Substitutions in an antibody Fv designed against a cyanobacterial cell wall hydrolase autolysin

The target, possibly a single domain of the autolysin: MRRRGKQWGGFILTLMAVLMLASPAQAQRTRVIQAPAPYNACNLRSAGGIQYRVVGTFRNGVAVTLLGESGRGWYRVQVGEEIGWMARQCLGL

The starting Fv, heavy and light chains: VH: EVQLQESGPGLVKPSETLSLTCTVSGDSIDDDSLNWIRQPPGRALEWMGYIAYDGSTSYSLSLRSRITISRDTSKNQYSLRLSSVTAADTAMYYCALQNVMFDGFAYWGQGTTVTVSS VL: DIVLTQSPSSLSASVGDRVTITCRASESVSGSSRTPPHWFQQKPGKAPKLLIYLTDFLDSGVPSRFSGSGSGTDFTLTISSLQPEDFATYYCQQKQGGVSTFGQGTKLEIK

Predicted structure:
């Protein structure tokens, strides 16, 4: 049947190929939260600035996607289901 | 190592302006905000306000009409002005750096006492 | 401005005791974000020292007998076995909308 070993074999190779084919541009847009030592967490805010509301707090190592907007040391990012702004220090930028 | 030090007159007359300086040394002024926090004798800490690295300010509601926080062009010295002081403004005054990452106050000055009296 | 109310305002305890201090926020902003509190220790004549950040993260060099917990508007600081150097005043602090506020403090004295 169609869901037998050939589809799983292709799926496994596709996963390996996707991991091996991750582009430098994708790697640049995908980062991890990395508050400088000794700190281990960062705020996600509703806009770029320390005056803006915190919408979430996330530990170091959590994956972050840069969405392309930035200014004055703040980056628009996606963290899981949440979209917001994060300080550059949290992103190693 | 970051170090902060408050300086200024220890005695201010009622109705005059309290003026303090915070000098920041070391390698930590990267985007952190400079805050003023005071503590009347035997009482709780009171956040007064900040100036951010971009020059924007925020002040507590109770002090907003009387307070100004500013930064000099060298970026290593900050000023607090509090106008029309009364005895209620007698306190220990601290400057402190608040980080942009999670709003923590890890670096504090040693504090300077200001007495408002005739 | 959000008011932080600490409880108790003071307490006496002995070395080795377990202590719990609470911090309650007066409101959230329209049921939206909650600002995780930080905790500070202050000894007489000294500036406050950051102890715990974002509810439950210990600052560098803080002993593991200190812990924090909580959510919503109710947060706690726990010292599992008091040491002589832990007798101090403890403050919680939060920031919302560019405004920081401190609790009124909890003074922990030797019994």
């Amino acid at each position: 049947m169609r869901r037998r070993g050939k589809q799983w074999g292709g799926f496994i190779l596709t996963l390996m190929a996707v991991l091996m084919l991750a582009s430098p541009a994708q790697a640049q847009r995908t980062r991890v939260i990395q508050a400088p030592a000794p700190y281990n967490a960062c705020n996600l805010r509703s806009a770029g600035g320390i005056q803006y509301r915190v919408v979430g707090t996330f530990r170091n190592g959590v994956a972050v996607t840069l969405l392309g907007e930035s200014g004055r040391g703040w980056y628009r990012v996606q963290v899981g289901e949440e979209i917001g702004w994060m300080a550059r220090q949290c992103l190693g930028l | 190592e970051v170090q902060l030090q408050e300086s200024g007159p220890g005695l201010v007359k009622p109705s005059e302006t309290l003026s303090l300086t915070c000098t920041v040394s070391g390698d930590s002024i990267d985007d952190d905000s400079l805050n003023w926090i005071r503590q009347p004798p035997g009482r709780a800490l009171e956040w007064m306000g900040y100036i951010a690295y971009d020059g924007s300010t925020s002040y507590s509601l109770s002090l907003r009409s009387r307070i100004t926080i500013s930064r000099d062009t060298s970026k290593n010295q900050y000023s607090l002005r509090l106008s029309s002081v009364t005895a209620a403004d007698t306190a220990m005054y601290y400057c402190a750096l608040q980080n942009v990452m999670f709003d923590g106050f890890a670096y504090w000055g040693q504090g300077t006492t200001v007495t408002v009296s005739s | 401005d959000i008011v932080l109310t600490q409880s108790p305002s003071s307490l006496s305890a002995s070395v080795g005791d377990r202590v719990t201090i609470t911090c309650r926020a007066s409101e959230s902003v329209s049921g939206s974000s909650r600002t995780p509190p930080h905790w500070f220790q202050q000894k007489p004549g000294k500036a406050p020292k950051l102890l715990i950040y974002l509810t439950d993260f210990l600052d560098s060099g803080v002993p593991s007998r200190f812990s924090g917990s909580g959510s919503g508007t109710d947060f706690t600081l726990t010292i599992s076995s008091l040491q002589p150097e832990d007798f101090a005043t403890y403050y919680c602090q939060q920031k919302q909308g560019g405004v920081s506020t401190f609790g009124q403090g909890t003074k922990l004295e030797i019994k």

Numbering is sequential along each chain and follows no antibody scheme. The target site combines a loop stretch from Ala35 to Asn40, strands carrying Asn43, Arg45 and Thr57, loop residues Ile50 and Arg72, and a helical segment from Arg88 to Cys90. In the starting design, CDR-H3 sits centrally, heavy-chain aspartates face target arginines, and CDR-L2 lies along target Pro38 to Ala41.

Every structure and outcome here comes from computation, not from experiment. Each mutant is built on and compared with the reference, the best design so far.

1. Heavy Y50M replaces a CDR-H2 tyrosine that rests against target Ile50. The mutant ranks worse. Methionine still reaches Ile50 and adds target Gln51, while light Arg34 gains a backbone hydrogen bond with target Val54. The contacts alone do not explain the decline, though a rigid ring may support Ile50 better than a flexible chain.

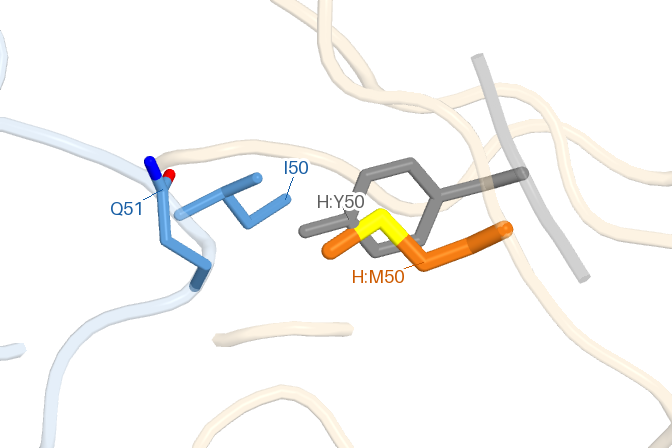
Heavy Y50M beside target Ile50 and Gln51, with the old side chain gray, the new one orange and target residues blue. Throughout, dashed lines are the polar contacts of just the one model drawn; the text follows the consensus of the predictions, so the two can differ.

2. Light Y53D changes a framework tyrosine that lies against target Tyr39 and hydrogen-bonds to the backbone of target Asn40. This is computed to be strongly unfavorable. Aspartate touches and hydrogen-bonds to Tyr39, but the Asn40 bond goes and the pose shifts. Despite some new CDR-H3 contacts, heavy Asp30, Tyr50 and Val100 lose their links to target Arg88, Ile50 and Arg45, respectively. The long aromatic side chain probably helps set the orientation of the whole Fv.

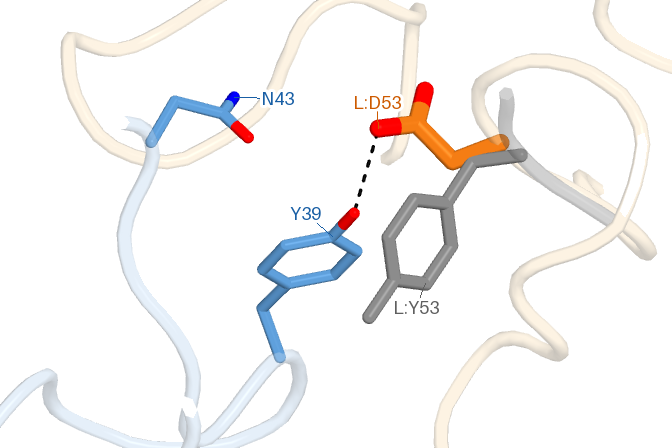
Light Y53D near target Tyr39 and Asn43, with the old binder laid onto the new pose.

3. Light F57L and light D59F both fall in CDR-L2, where Phe57 covers target Asn40, Ala41 and Arg59, and Asp59 only grazes target Tyr39. The pair ranks about level with the reference. Leu57 keeps just Arg59, while Phe59 settles against target Pro38 and Tyr39. Heavy Ala106 also meets Tyr39, but light Tyr53 loses its packing there, so contact seems to be redistributed without a net gain.

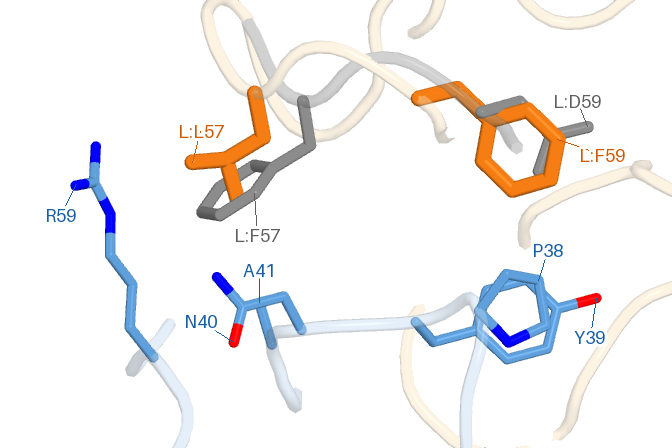
Light F57L and D59F with target Pro38, Tyr39, Asn40, Ala41 and Arg59.

4. Light F57L alone removes the same ring from target Asn40, Ala41 and Arg59. The ranking is essentially unchanged. Leucine again touches only Arg59, suggesting that the other contacts contribute little and that D59F was not offsetting a large penalty in the previous mutant.

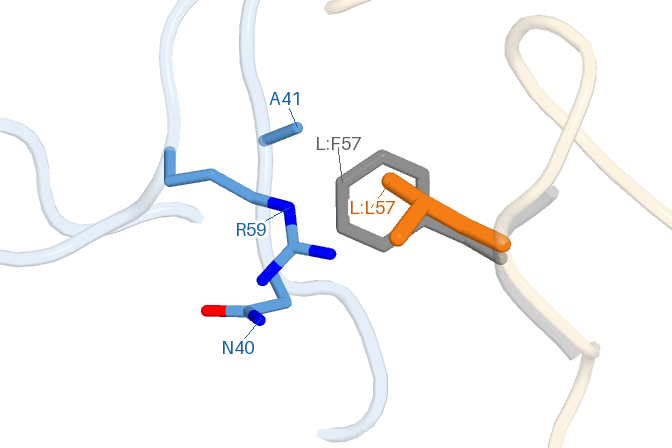
Light F57L with target Asn40, Ala41 and Arg59.

5. Heavy D31N neutralizes a CDR-H1 aspartate that forms a salt bridge with target Arg88 and both touches and hydrogen-bonds to target Gln89. The substitution is computed to be unfavorable. Asparagine merely brushes target Arg72, Arg88 and Gln89. Because the two side chains are nearly the same shape, the missing negative charge is the likely cause.

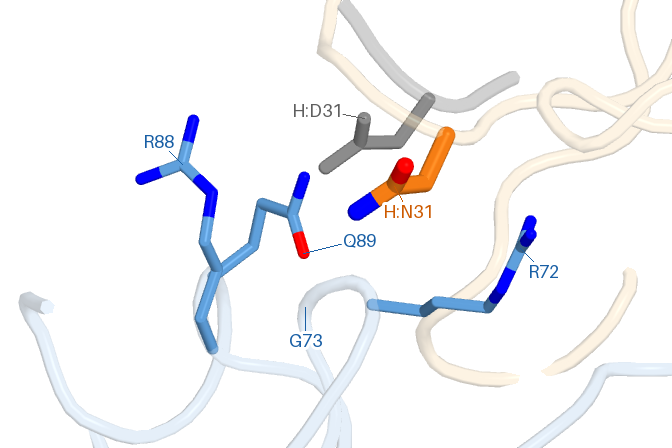
Heavy D31N among target Arg72, Gly73, Arg88 and Gln89.

6. Heavy M101I and heavy F102L alter the middle of CDR-H3. Met101 nestles among target Ala35, Pro36, Gln89 and Cys90, its backbone bonded to target Asn43, and Phe102 leans on target Tyr39. Together they rank far worse. Ile101 keeps most of its neighbors but trades Ala35 for target Cys42, and Leu102 touches target Tyr39, Ala41 and Cys42. Light Ser60 leaves target Pro38. Contacts remain plentiful, so the branched side chains may simply fit less well, although the pair cannot show which is responsible.

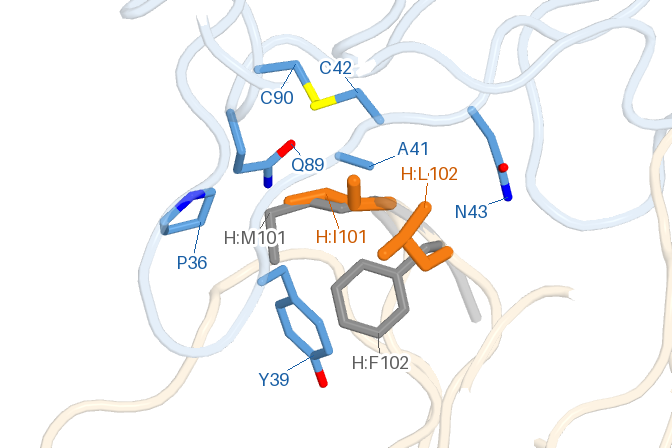
Heavy M101I and F102L with target Pro36, Tyr39, Ala41, Cys42, Asn43, Gln89 and Cys90.

7. Heavy D31E lengthens the acid facing target Arg88 and Gln89, while heavy D103S removes the CDR-H3 acid paired with target Arg45. The result is computed to be highly unfavorable. The complex can no longer be modelled reliably, so there are no new contacts to read. Losing the Arg45 salt bridge is a plausible cause, since D31E keeps its charge, but neither substitution is isolated.

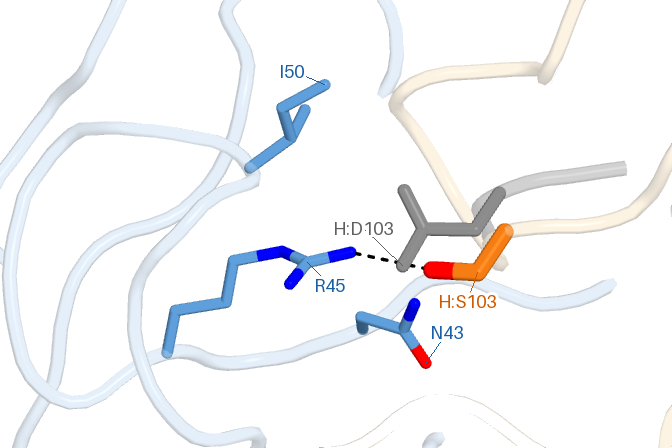
Heavy D103S near target Asn43, Arg45 and Ile50.

8. Heavy D30G removes a salt bridge to target Arg88, and heavy M101H replaces the methionine lodged among target Ala35, Pro36, Gln89 and Cys90. This mutant ranks far below the reference, with no trustworthy placement on the target. A stiff, polar histidine may suit that largely nonpolar pocket poorly, and glycine may loosen CDR-H1. Either could contribute.

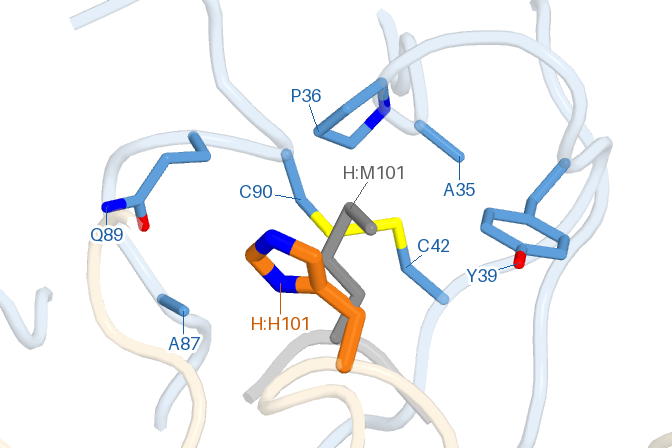
Heavy M101H with target Ala35, Pro36, Tyr39, Cys42, Ala87, Gln89 and Cys90.

9. Light T35G strips the side chain from a CDR-L1 threonine that has no lasting contact with the target. The mutant ranks better and becomes the reference. Glycine makes no steady contact either, but light Gln96 gains a hydrogen bond to the backbone of target Val54. The effect appears indirect: removing threonine, which branches close to the backbone, may let the light-chain loops settle differently.

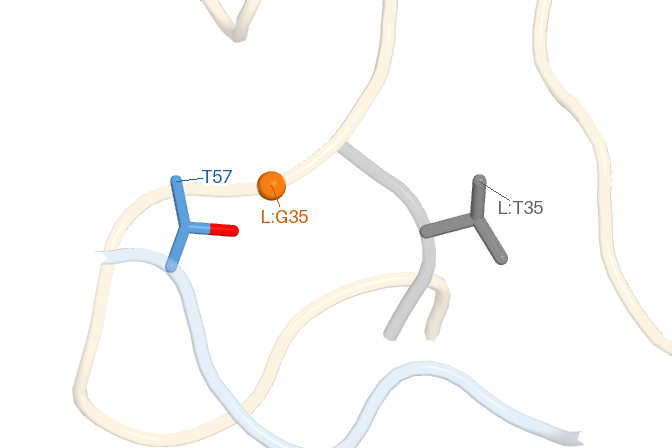
Light T35G near target Thr57, with the old binder laid onto the new pose.

10. Heavy D30S and heavy N99L are made with light Gly35 in place. In this reference, Asp30 only skims target Gln89, and Asn99 has no regular partner. There is no clear change in rank. Ser30 stays off the target, Leu99 meets target Tyr39, and heavy Tyr53 bonds to the backbone of target Arg72. Meanwhile heavy Met101 loses Gln89 and the light Gln96 bond disappears. Gains and losses may cancel, and the acid at heavy 30 looks dispensable in this setting.

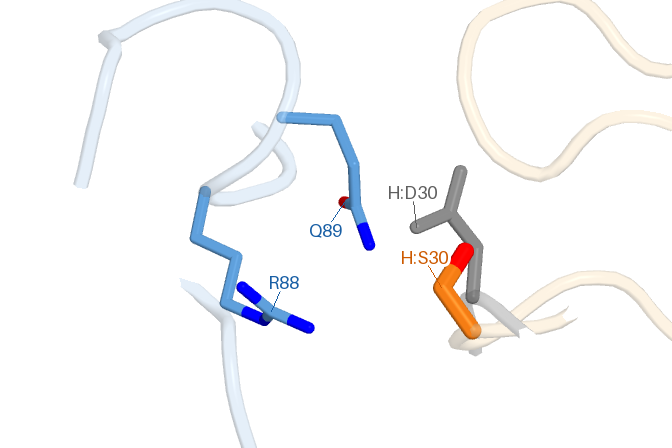
Heavy D30S near target Arg88 and Gln89.

11. Heavy F102L, this time alone, replaces the ring lying against target Tyr39. It is computed to be unfavorable. Leucine touches Tyr39 and target Ala41, heavy Asn99 and Met101 also reach Tyr39, and the heavy Asp30 backbone bonds to target Gln89, while light Gln96 lets go of target Val54. The added contacts evidently do not compensate. Leucine's forked, nonpolar end may fit this spot poorly, which could account for part of mutant 6's decline.

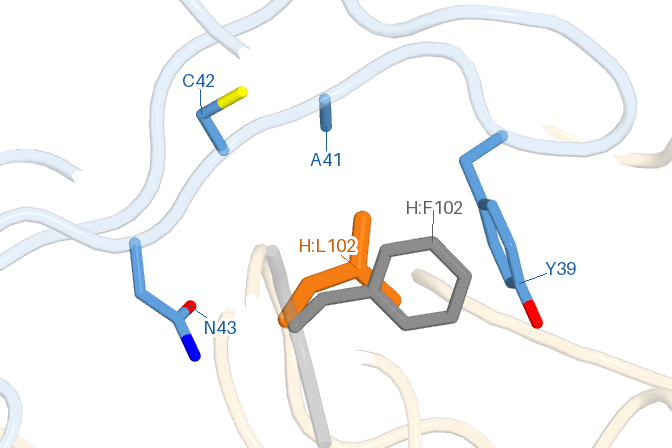
Heavy F102L with target Tyr39, Ala41, Cys42 and Asn43.

12. Light G35L puts a bulky side chain at the CDR-L1 position where glycine has no steady target contact. The two designs rank about equally, and glycine stays. Leucine also remains clear of the target, while heavy Met101 picks up target Tyr39. The earlier gain therefore seems to come from losing threonine more than from glycine's small size or flexibility.

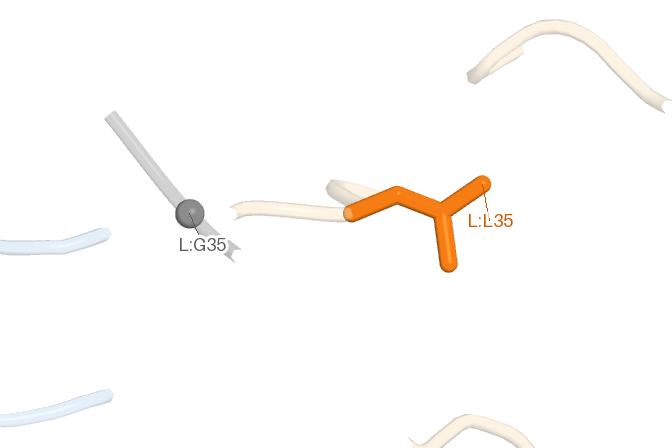
Light G35L, with the old binder laid onto the new pose and no target residue close enough to draw.

13. Light F57Y adds a hydroxyl to the ring that covers target Asn40, Ala41 and Arg59. The substitution is computed to be roughly neutral. Tyrosine keeps Asn40 and Ala41 but not Arg59, and heavy Tyr53 forms hydrogen bonds to target Trp74 and the Arg72 backbone. Taken with F57L, this suggests a tolerant position where no particular contact is essential.

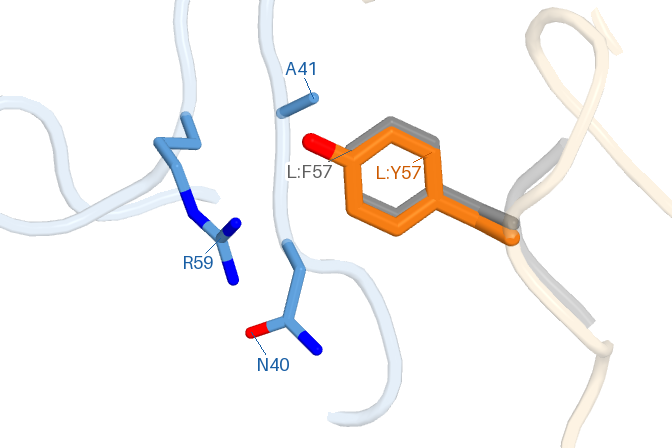
Light F57Y with target Asn40, Ala41 and Arg59.

14. Light S33R replaces a CDR-L1 serine hydrogen-bonded to the backbone of target Thr57, and light D59L replaces the aspartate at the fringe of target Tyr39. The combination ranks worse. Arg33 finds no stable partner, whereas Leu59 lies against target Pro38 and Tyr39. Heavy Tyr53 and Met101 gain contacts with target Arg72 and Tyr39, respectively. The lost serine bond, or extra positive charge near an arginine-rich surface, may be the cost, but leucine's share is unknown.

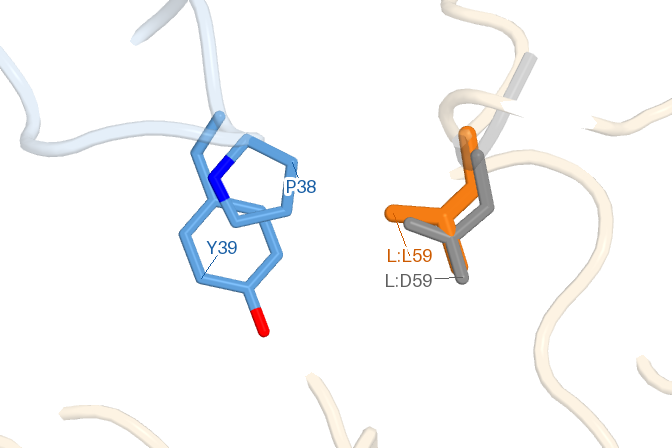
Light D59L beside target Pro38 and Tyr39.

15. Heavy F102N and light D59H change two neighbors of target Tyr39: the phenylalanine pressed against it and the aspartate that hardly reaches it. The pair is computed to be favorable and becomes the reference. Asn102 keeps the Tyr39 contact and hydrogen-bonds to the backbone of target Ala41, while His59 rests on target Pro38. Heavy Asp30, Tyr53 and Asn99 gain contacts with target Gln89, Arg72 and Tyr39, respectively; heavy Val100, light Phe57 and light Gln96 lose theirs with target Arg45, Asn40 and Val54. Asparagine may succeed by satisfying a backbone group that phenylalanine and leucine cannot, but the credit belongs to the pair.

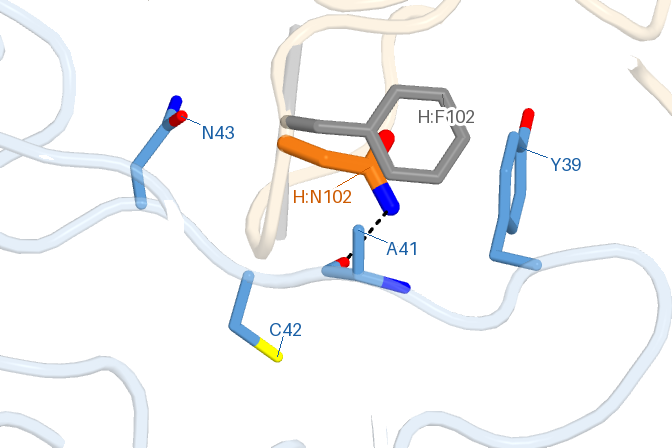
Heavy F102N with target Tyr39, Ala41, Cys42 and Asn43.

16. Heavy D31E and light S33T enter the updated reference, where Asp31 engages target Arg88 and Gln89, and Ser33 bonds to the backbone of target Thr57. The ranking hardly moves. Glutamate preserves the salt bridge and hydrogen bond, while threonine only brushes target Val55, Gly56 and Thr57. Light Gln96 regains target Val54 as heavy Tyr53 releases target Arg72. Charge thus seems to matter more than length at heavy 31, which points toward D103S in mutant 7. The Ser33 bond also appears expendable here.

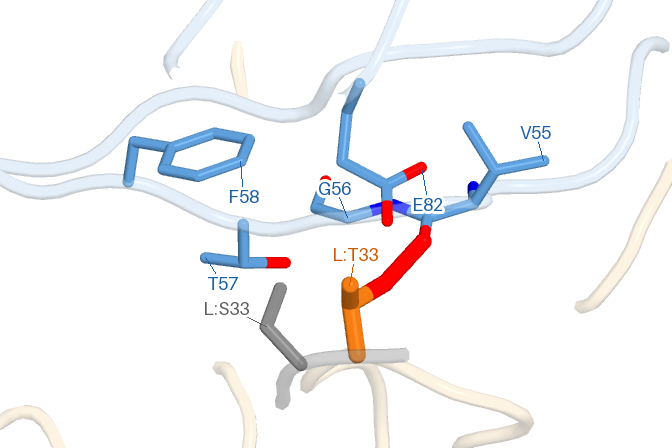
Light S33T with target Val55, Gly56, Thr57, Phe58 and Glu82.

17. Light S30A and light P36D change a CDR-L1 serine in slight contact with target Arg53 and a proline with no steady partner. The mutant ranks about the same, and neither substitution is kept. Ala30 has no lasting contact, and Asp36 just reaches target Thr57. Light Ser32 and Arg34 lose hydrogen bonds to target Glu82 and Thr57, respectively, but Arg34 is also no longer close to target Arg59. Relief of that repulsion may offset the lost bonds.

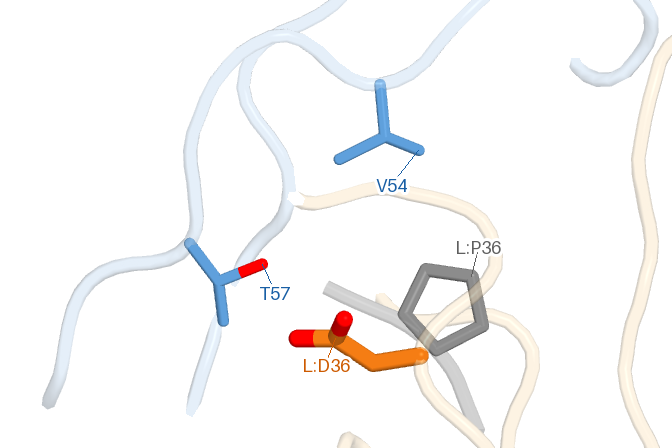
Light P36D near target Val54 and Thr57.

The best design is mutant 15, which carries light T35G, heavy F102N and light D59H. It ranks far better than the start, and its interface is predicted with confidence.

Its sequences are: VH: EVQLQESGPGLVKPSETLSLTCTVSGDSIDDDSLNWIRQPPGRALEWMGYIAYDGSTSYSLSLRSRITISRDTSKNQYSLRLSSVTAADTAMYYCALQNVMNDGFAYWGQGTTVTVSS VL: DIVLTQSPSSLSASVGDRVTITCRASESVSGSSRGPPHWFQQKPGKAPKLLIYLTDFLHSGVPSRFSGSGSGTDFTLTISSLQPEDFATYYCQQKQGGVSTFGQGTKLEIK

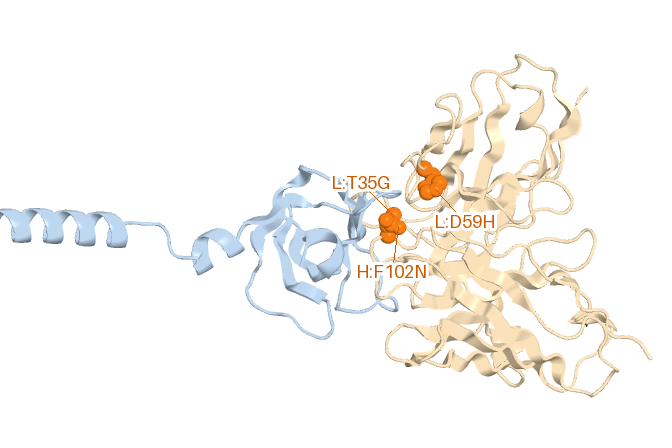
The whole final complex, with the target pale blue, the binder pale orange and side chains that differ from the start as orange spheres.

For this target, the predictions favor acids facing its arginines. Heavy 31 takes aspartate or glutamate opposite Arg88, and heavy Asp103 opposite Arg45 is probably important, though never changed alone. Heavy Asp54 pairs with Arg72 but is untested, while heavy Asp30 seems less critical. The predictions also favor tyrosine at heavy 50 against target Ile50 and at light 53 against target Tyr39 and Asn40. Methionine is the safest choice at heavy 101, in the pocket by target Pro36 and Cys90, although its replacements appear only in pairs. Asparagine at heavy 102 and histidine at light 59 are favored together, reaching the target's Ala41 backbone and Pro38.

Light 57 accepts phenylalanine, tyrosine or leucine, and light 35 does better with glycine or leucine than with threonine. The predictions argue against neutralizing heavy 31, and against aspartate at light 53, methionine at heavy 50 and leucine at heavy 102. Arginine at light 33 is also suspect. Extra nonpolar contact with target Tyr39 appears in better, unchanged and worse mutants alike, so it is a poor guide on its own to predicted binding.